Student: The target is the molybdopterin synthase catalytic subunit: MAVTIRLQREDFDAGAEMARLVGGRTDIGAVVTFSGICRDHEDGRGVTAMTLEHYPGMAEDEIARHVAEAQSRWPLQGVTVIHRYGRMTPGDNIVLVVTASAHRDAAFAAAEFLMDFLKTRAPFWKREEHGGAASWVDAKESDDHAARRWTAATSGRGRR

The starting design is a minibinder of 85 residues: SELEKELEEIKEIALKMSDESLEIAKERIEELGKKVDLTEEQKEMIKEKKEIVKKVKNPEKLREMLKLMILKYYYILKDAIKANQ

A model of the two together, with the target as the first chain:
Amino acid sequence: MAVTIRLQREDFDAGAEMARLVGGRTDIGAVVTFSGICRDHEDGRGVTAMTLEHYPGMAEDEIARHVAEAQSRWPLQGVTVIHRYGRMTPGDNIVLVVTASAHRDAAFAAAEFLMDFLKTRAPFWKREEHGGAASWVDAKESDDHAARRWTAATSGRGRR
Amino acid sequence: SELEKELEEIKEIALKMSDESLEIAKERIEELGKKVDLTEEQKEMIKEKKEIVKKVKNPEKLREMLKLMILKYYYILKDAIKANQ
Repeated sequence: MAVTIRLQREDFDAGAEMARLVGGRTDIGAVVTFSGICRDHEDGRGVTAMTLEHYPGMAEDEIARHVAEAQSRWPLQGVTVIHRYGRMTPGDNIVLVVTASAHRDAAFAAAEFLMDFLKTRAPFWKREEHGGAASWVDAKESDDHAARRWTAATSGRGRR
Repeated sequence: SELEKELEEIKEIALKMSDESLEIAKERIEELGKKVDLTEEQKEMIKEKKEIVKKVKNPEKLREMLKLMILKYYYILKDAIKANQ
């Protein structure tokens, strides 16, 4: 099982990362690639920049914990999670999730699970600039709704 | 070390994500922080996040942000303890 978890300021190439995960393997029947991209609007307000802060080791460990949960739930042959930090502007890549499985359903479910975690509970401090003004941002209600569907499916997580 | 063991226990408590566990973890990590020499930069990182948490109104968001603050504090302390070895 191949797992790549990287935190970086630099952009990434989603196609290259997918090819790297799949290359030379014959046990993968499905690959899902999911990209989070910085938008130019949030809640009717224009977004001119977004800054994500993290502390070294912190995001890696939290992402690894959720990748391990996904592996326990679904039969996966590979997972790549690349998350950027620092300042990004509209159109910039933010995050990449690639899941590989023999089975389409598993690849899709794992990708959605990981992205819902990253969007709502990811270990990043987020600050948005709106026409030059900046504020620290709470997660959106819609993101909270998406994350709750996985909570119902994970009744066996005893640490809560 | 004793400090490292206590630090790992605090992380476990915080990851439970209940209001009670997060309050316990917050209190314990602040007490442990008094035993560890931190640089001024490290102290400022912690203060900044405490200030942000004070502004959070939504209870579910407060739990998430409090966890993030405690985890950042955990990693700062982990680094500081290793630097003193």

How does it sit on the target?

Tutor: All the structures and outcomes here come from computation, not from experimental measurement. The binder mainly uses helices 3 and 4. Its K49, I52, M65, L68 and M69 gather around target W125, on a strand. Its M45, Y75, I76 and D79 meet target Y55, in a loop, while its L71, K72 and Y75 cover target M58, on a helix.

Student: What happens with K49H and I52T, both in helix 3?

Tutor: This variant ranks worse, so the starting design remains the template, the best so far on which substitutions are made. Binder K49 forms a salt bridge with target E53 and lies against W125, while binder I52 touches target W125 and W136. The shorter histidine and more polar threonine may weaken those contacts, but the variant cannot be placed reliably.

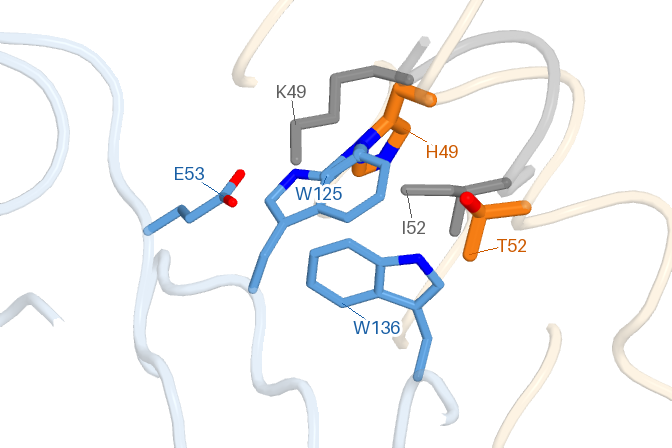
K49H and I52T near target E53, W125 and W136, with old side chains gray, new ones orange and target residues blue. Throughout, dashed lines are the polar contacts of just the one model drawn; a bond that most other predictions lack is treated as absent in the text.

Student: What about M45Y with I76M?

Tutor: By the model, that pair is far less likely to bind. Both original side chains rest against target Y55, from helices 3 and 4. A bulky ring and a longer chain may fit poorly there, though the variant's placement is uncertain and neither substitution can be blamed alone.

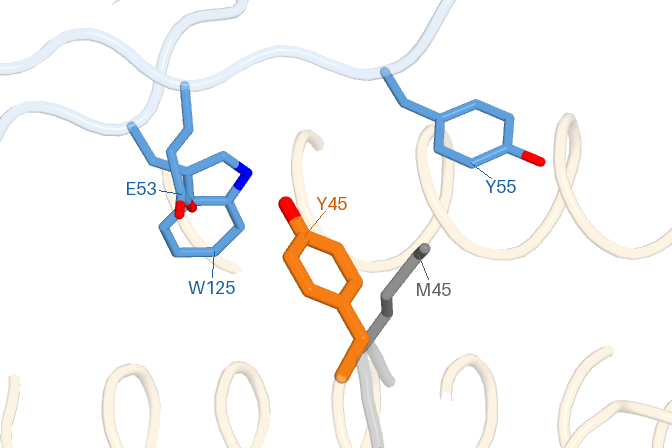
M45Y, laid onto the template's pose, near target E53, Y55 and W125.

Student: And M17Y, in a binder loop?

Tutor: It ranks better and becomes the template. The methionine has no consistent partner, whereas the tyrosine lies against target R121. An aromatic ring offers a broad face to arginine's flat, charged end, which may explain the gain.

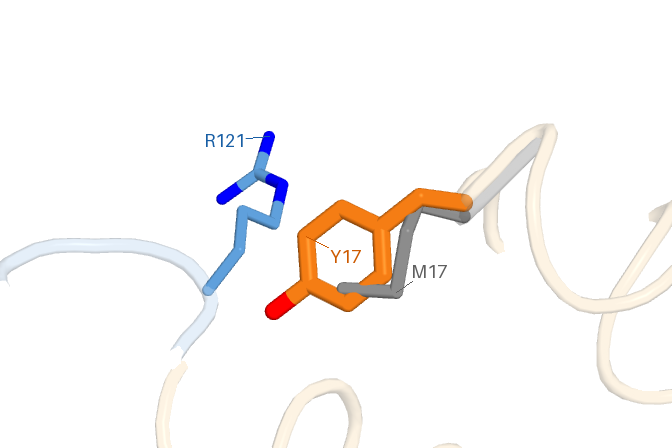
M17Y beside target R121, with the old binder laid onto the new pose.

Student: What does K67Y do in helix 4?

Tutor: This variant is predicted to bind more tightly, and it is carried forward. The lysine holds a positive charge near target R121, so tyrosine probably replaces repulsion with useful packing. The binder also shifts: its L71 reaches target E62, its Y75 moves a hydrogen bond from target D61 to E62, and its K11 approaches the like charge of target R65.

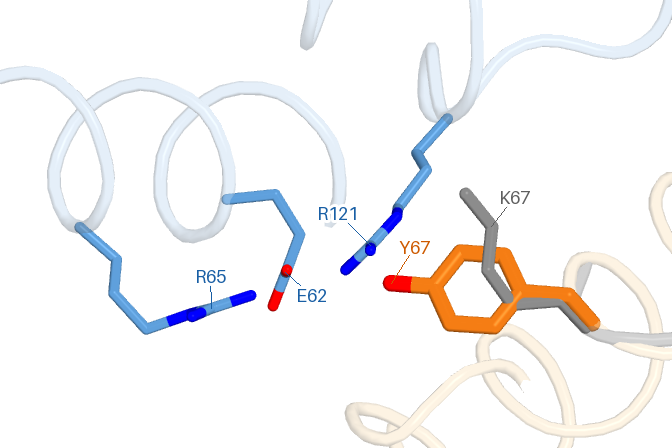
K67Y with target E62, R65 and R121, the old binder laid onto the new pose.

Student: Further along that helix, how does D79I fare?

Tutor: It ranks far worse. The aspartate makes a hydrogen bond to target Y55, which an isoleucine side chain cannot do. That loss is a plausible cause, although the variant has no dependable pose to inspect.

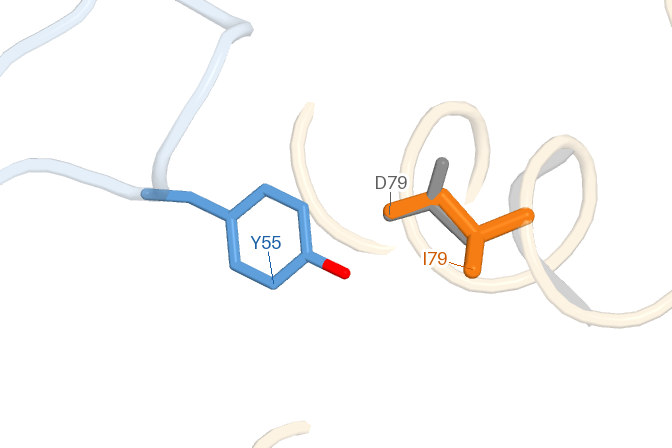
D79I, laid onto the template's pose, beside target Y55.

Student: Suppose L15D and K72W are made together.

Tutor: The design is then far more likely to bind, by the model, and both join the template. In helix 1, D15 trades leucine's packing against target R65 for a salt bridge, despite sitting near the negative target E62. In helix 4, K72 touches target Y55 and W125 in the preceding template; tryptophan keeps both and also reaches target E53, H54 and M58. Its large ring plausibly fills the space between them, but the credit belongs to the pair.

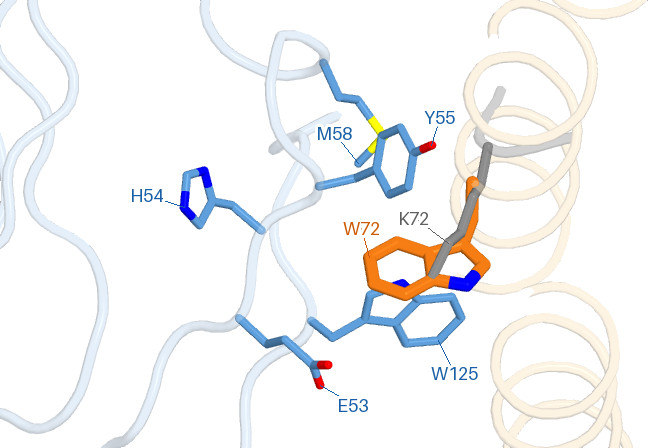
K72W among target E53, H54, Y55, M58 and W125.

Student: What follows from Y17Q with M65L?

Tutor: Binding is predicted to be weaker. Glutamine gives up the contact with target R121, and binder position 65 moves from target W125 to W150. As the pose shifts, binder Y67 also leaves R121. Either substitution could be responsible.

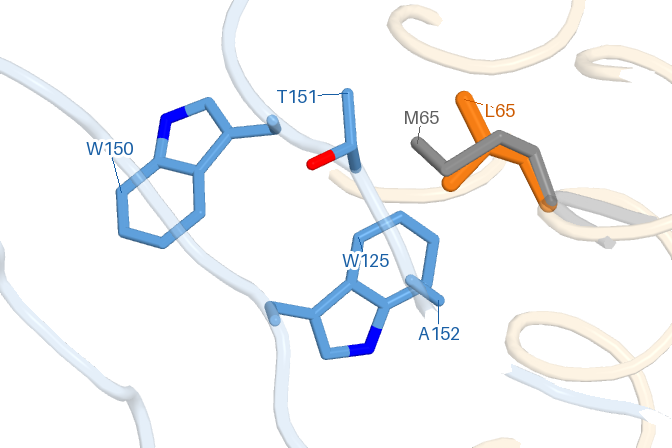
M65L with target W125 and W150, the old binder laid onto the new pose.

Student: How about E64L, in helix 4?

Tutor: That ranks worse. The glutamate only grazes target T120, and the leucine only grazes T120 and R121. Such marginal contacts do not explain the drop.

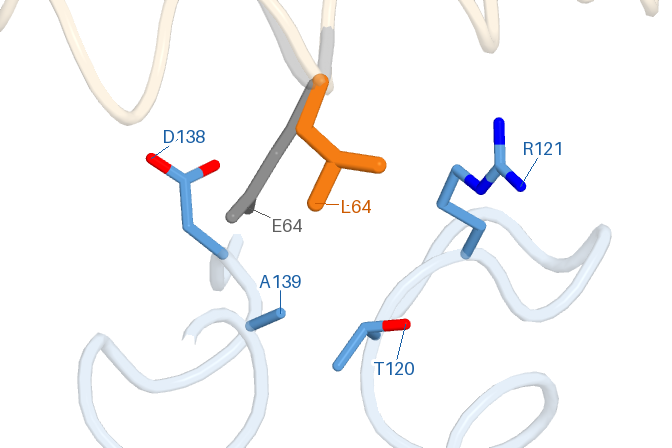
E64L near target T120 and R121, with the old binder laid onto the new pose.

Student: And K55D, in helix 3?

Tutor: The ranking is essentially unchanged, so the template stays. Neither side chain keeps in contact with the target, which is probably why reversing the charge matters little.

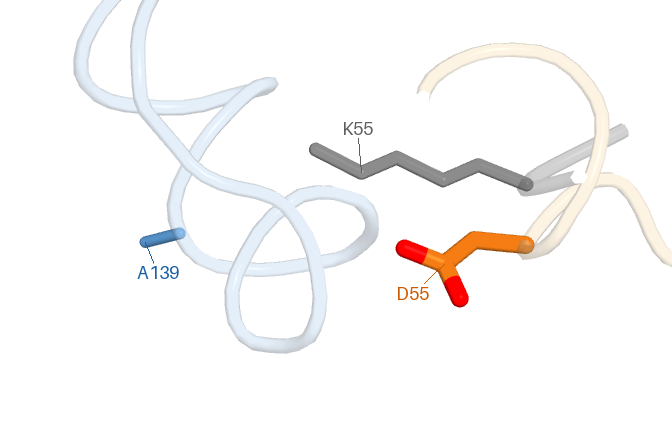
K55D shown with target A139.

Student: What if D15L restores the leucine, alongside Y75K?

Tutor: The variant is predicted to bind far more weakly. Binder position 15 goes from a salt bridge back to packing against target R65. Binder Y75 lies across target Y55, M58, D61 and E62, with a hydrogen bond to E62. Lysine still touches Y55 and M58 and forms a salt bridge with D61, but loses E62. This variant alone cannot separate the two effects.

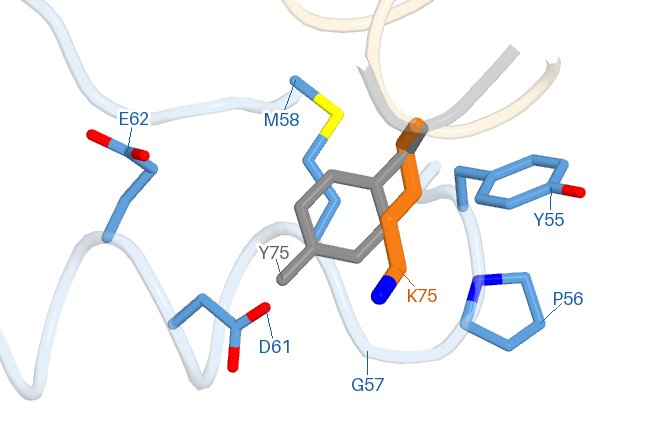
Y75K with target Y55, M58, D61 and E62.

Student: And Y75K paired with K55E?

Tutor: This too ranks far worse. Binder position 55 still has no lasting target contact, while K75 makes the same trade as before. Suspicion falls on the shared substitution.

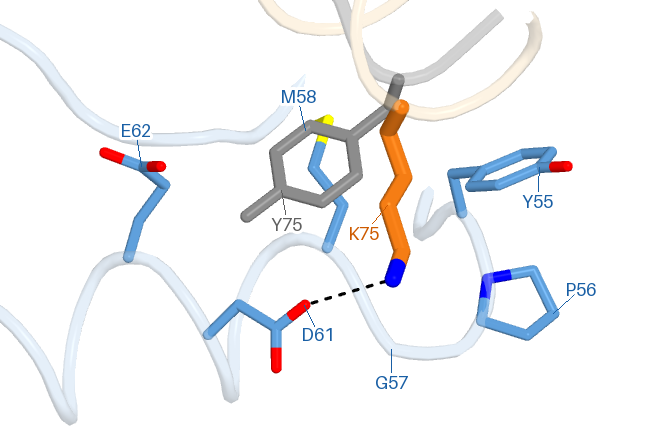
Y75K near target Y55, G57, M58, D61 and E62.

Student: What does Y75K do by itself?

Tutor: By the model, it is far less likely to bind, so this substitution is enough to account for both preceding results. The new salt bridge with target D61 apparently cannot replace the ring's packing and the hydrogen bond to target E62. A charged group pays to shed water at an interface, so pairing it need not bring a net gain.

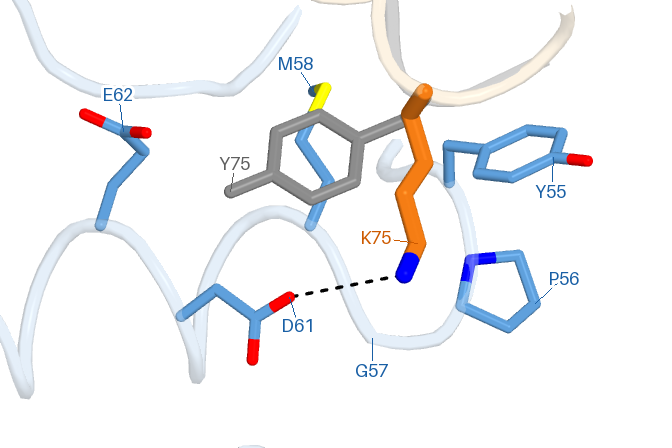
Y75K alone, with target Y55, M58, D61 and E62.

Student: What about its neighbor, with I76V?

Tutor: Predicted binding is weaker. Valine still touches target Y55, but it is one carbon smaller and may fit less snugly. Binder L71 also loses its contact with target P123.

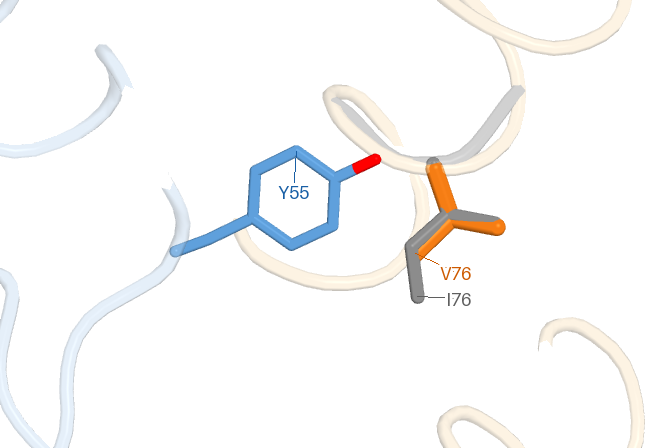
I76V beside target Y55, with the old binder laid onto the new pose.

Student: How does N58V fare, in the loop between helices 3 and 4?

Tutor: It ranks far worse. The asparagine has no regular target contact and the variant cannot be positioned with confidence, so contacts offer no explanation. Asparagine often caps the start of a helix, and it may help arrange the two binding helices here, but that is conjecture.

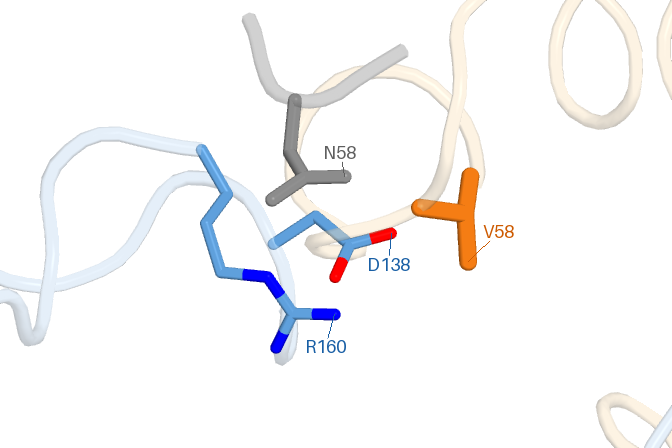
N58V, laid onto the template's pose, with target D138 and R160.

Student: What comes of Y17F with Y75A?

Tutor: The pair is less likely to bind, by the model. Phenylalanine keeps the contact with target R121. Alanine still touches target Y55 and M58 but loses D61 and E62, and binder Y74 comes against M58 as binder W72 leaves it. The contacts point toward Y75A, though it is not tested alone.

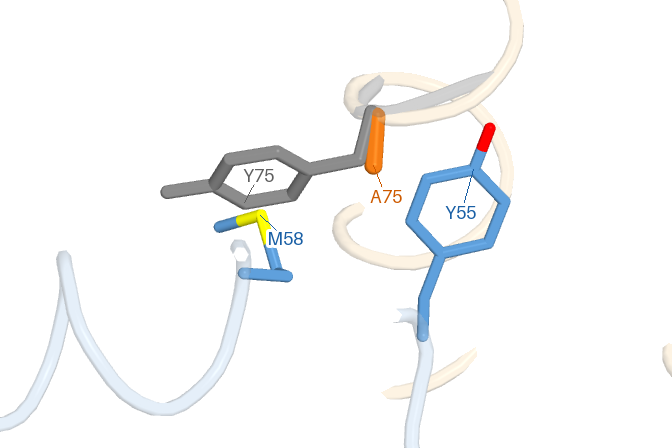
Y75A with target Y55 and M58, the old binder laid onto the new pose.

Student: And K11H together with L68T?

Tutor: They rank about level with the template and are not kept. Histidine replaces a salt bridge to target E62 with a hydrogen bond and removes the like charge beside target R65. Threonine holds on to target W125 but loses P123 and F124. Meanwhile, binder E8 takes over from D15 in pairing with R65. Gains and losses may cancel.

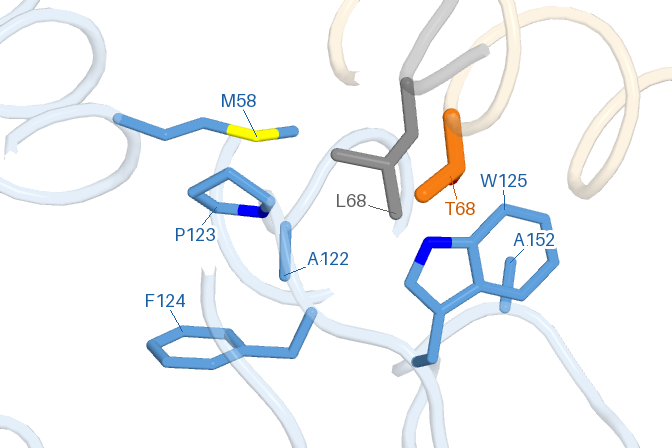
L68T with target M58, P123, F124 and W125.

Student: What does V53M do in helix 3?

Tutor: Predicted binding is much the same, and the template stands. Valine touches target W125, and methionine reaches W150 as well. The pose shifts, however, and binder L71 leaves target M58, perhaps offsetting the added contact.

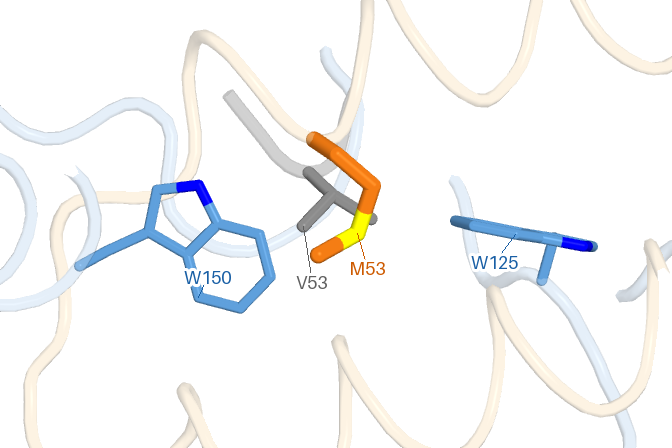
V53M with target W125 and W150, the old binder laid onto the new pose.

Student: Which design ranks best overall?

Tutor: The one carrying L15D, M17Y, K67Y and K72W, which ranks far better than the start and has a confidently predicted interface: SELEKELEEIKEIADKYSDESLEIAKERIEELGKKVDLTEEQKEMIKEKKEIVKKVKNPEKLREMLYLMILWYYYILKDAIKANQ

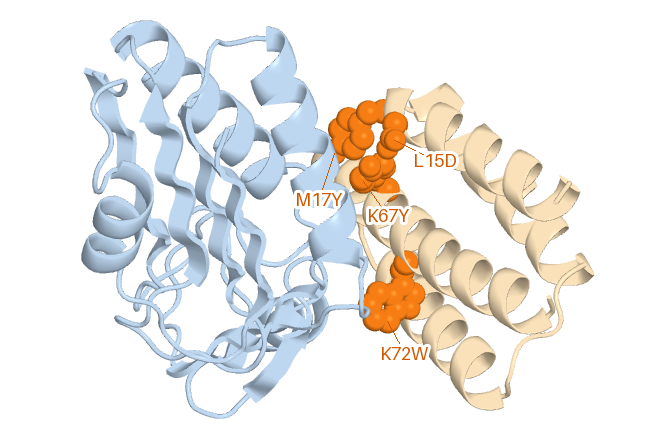
The final complex, with the target pale blue, the binder pale orange and side chains that differ from the start as orange spheres.

Student: So what does this target want from a binder?

Tutor: The predictions favor aromatic and nonpolar side chains over target Y55, M58 and W125. Binder W72 spans that patch, surrounded by M45, I52, V53, M65, L68, M69, L71, Y75 and I76. Tyrosine is strongly preferred to lysine at binder position 75, and isoleucine is preferred to valine at 76. Beside target R121, the predictions favor aromatic rings at binder positions 17 and 67.

Polar partners complete the favored interface: binder D79 and Y75 form hydrogen bonds to target Y55 and E62, and binder K49 and D15 form salt bridges with target E53 and R65. The separate worth of those bridges is unknown, and the gain from W72 is seen only together with D15.

By the model, the things to avoid in the binder are lysine at 75, isoleucine at 79, leucine at 64, valine at 76 and the paired substitutions M45Y with I76M, K49H with I52T, Y17Q with M65L and Y17F with Y75A. Away from the interface, binder position 55 tolerates a reversed charge, but the predictions favor keeping the loop asparagine at 58.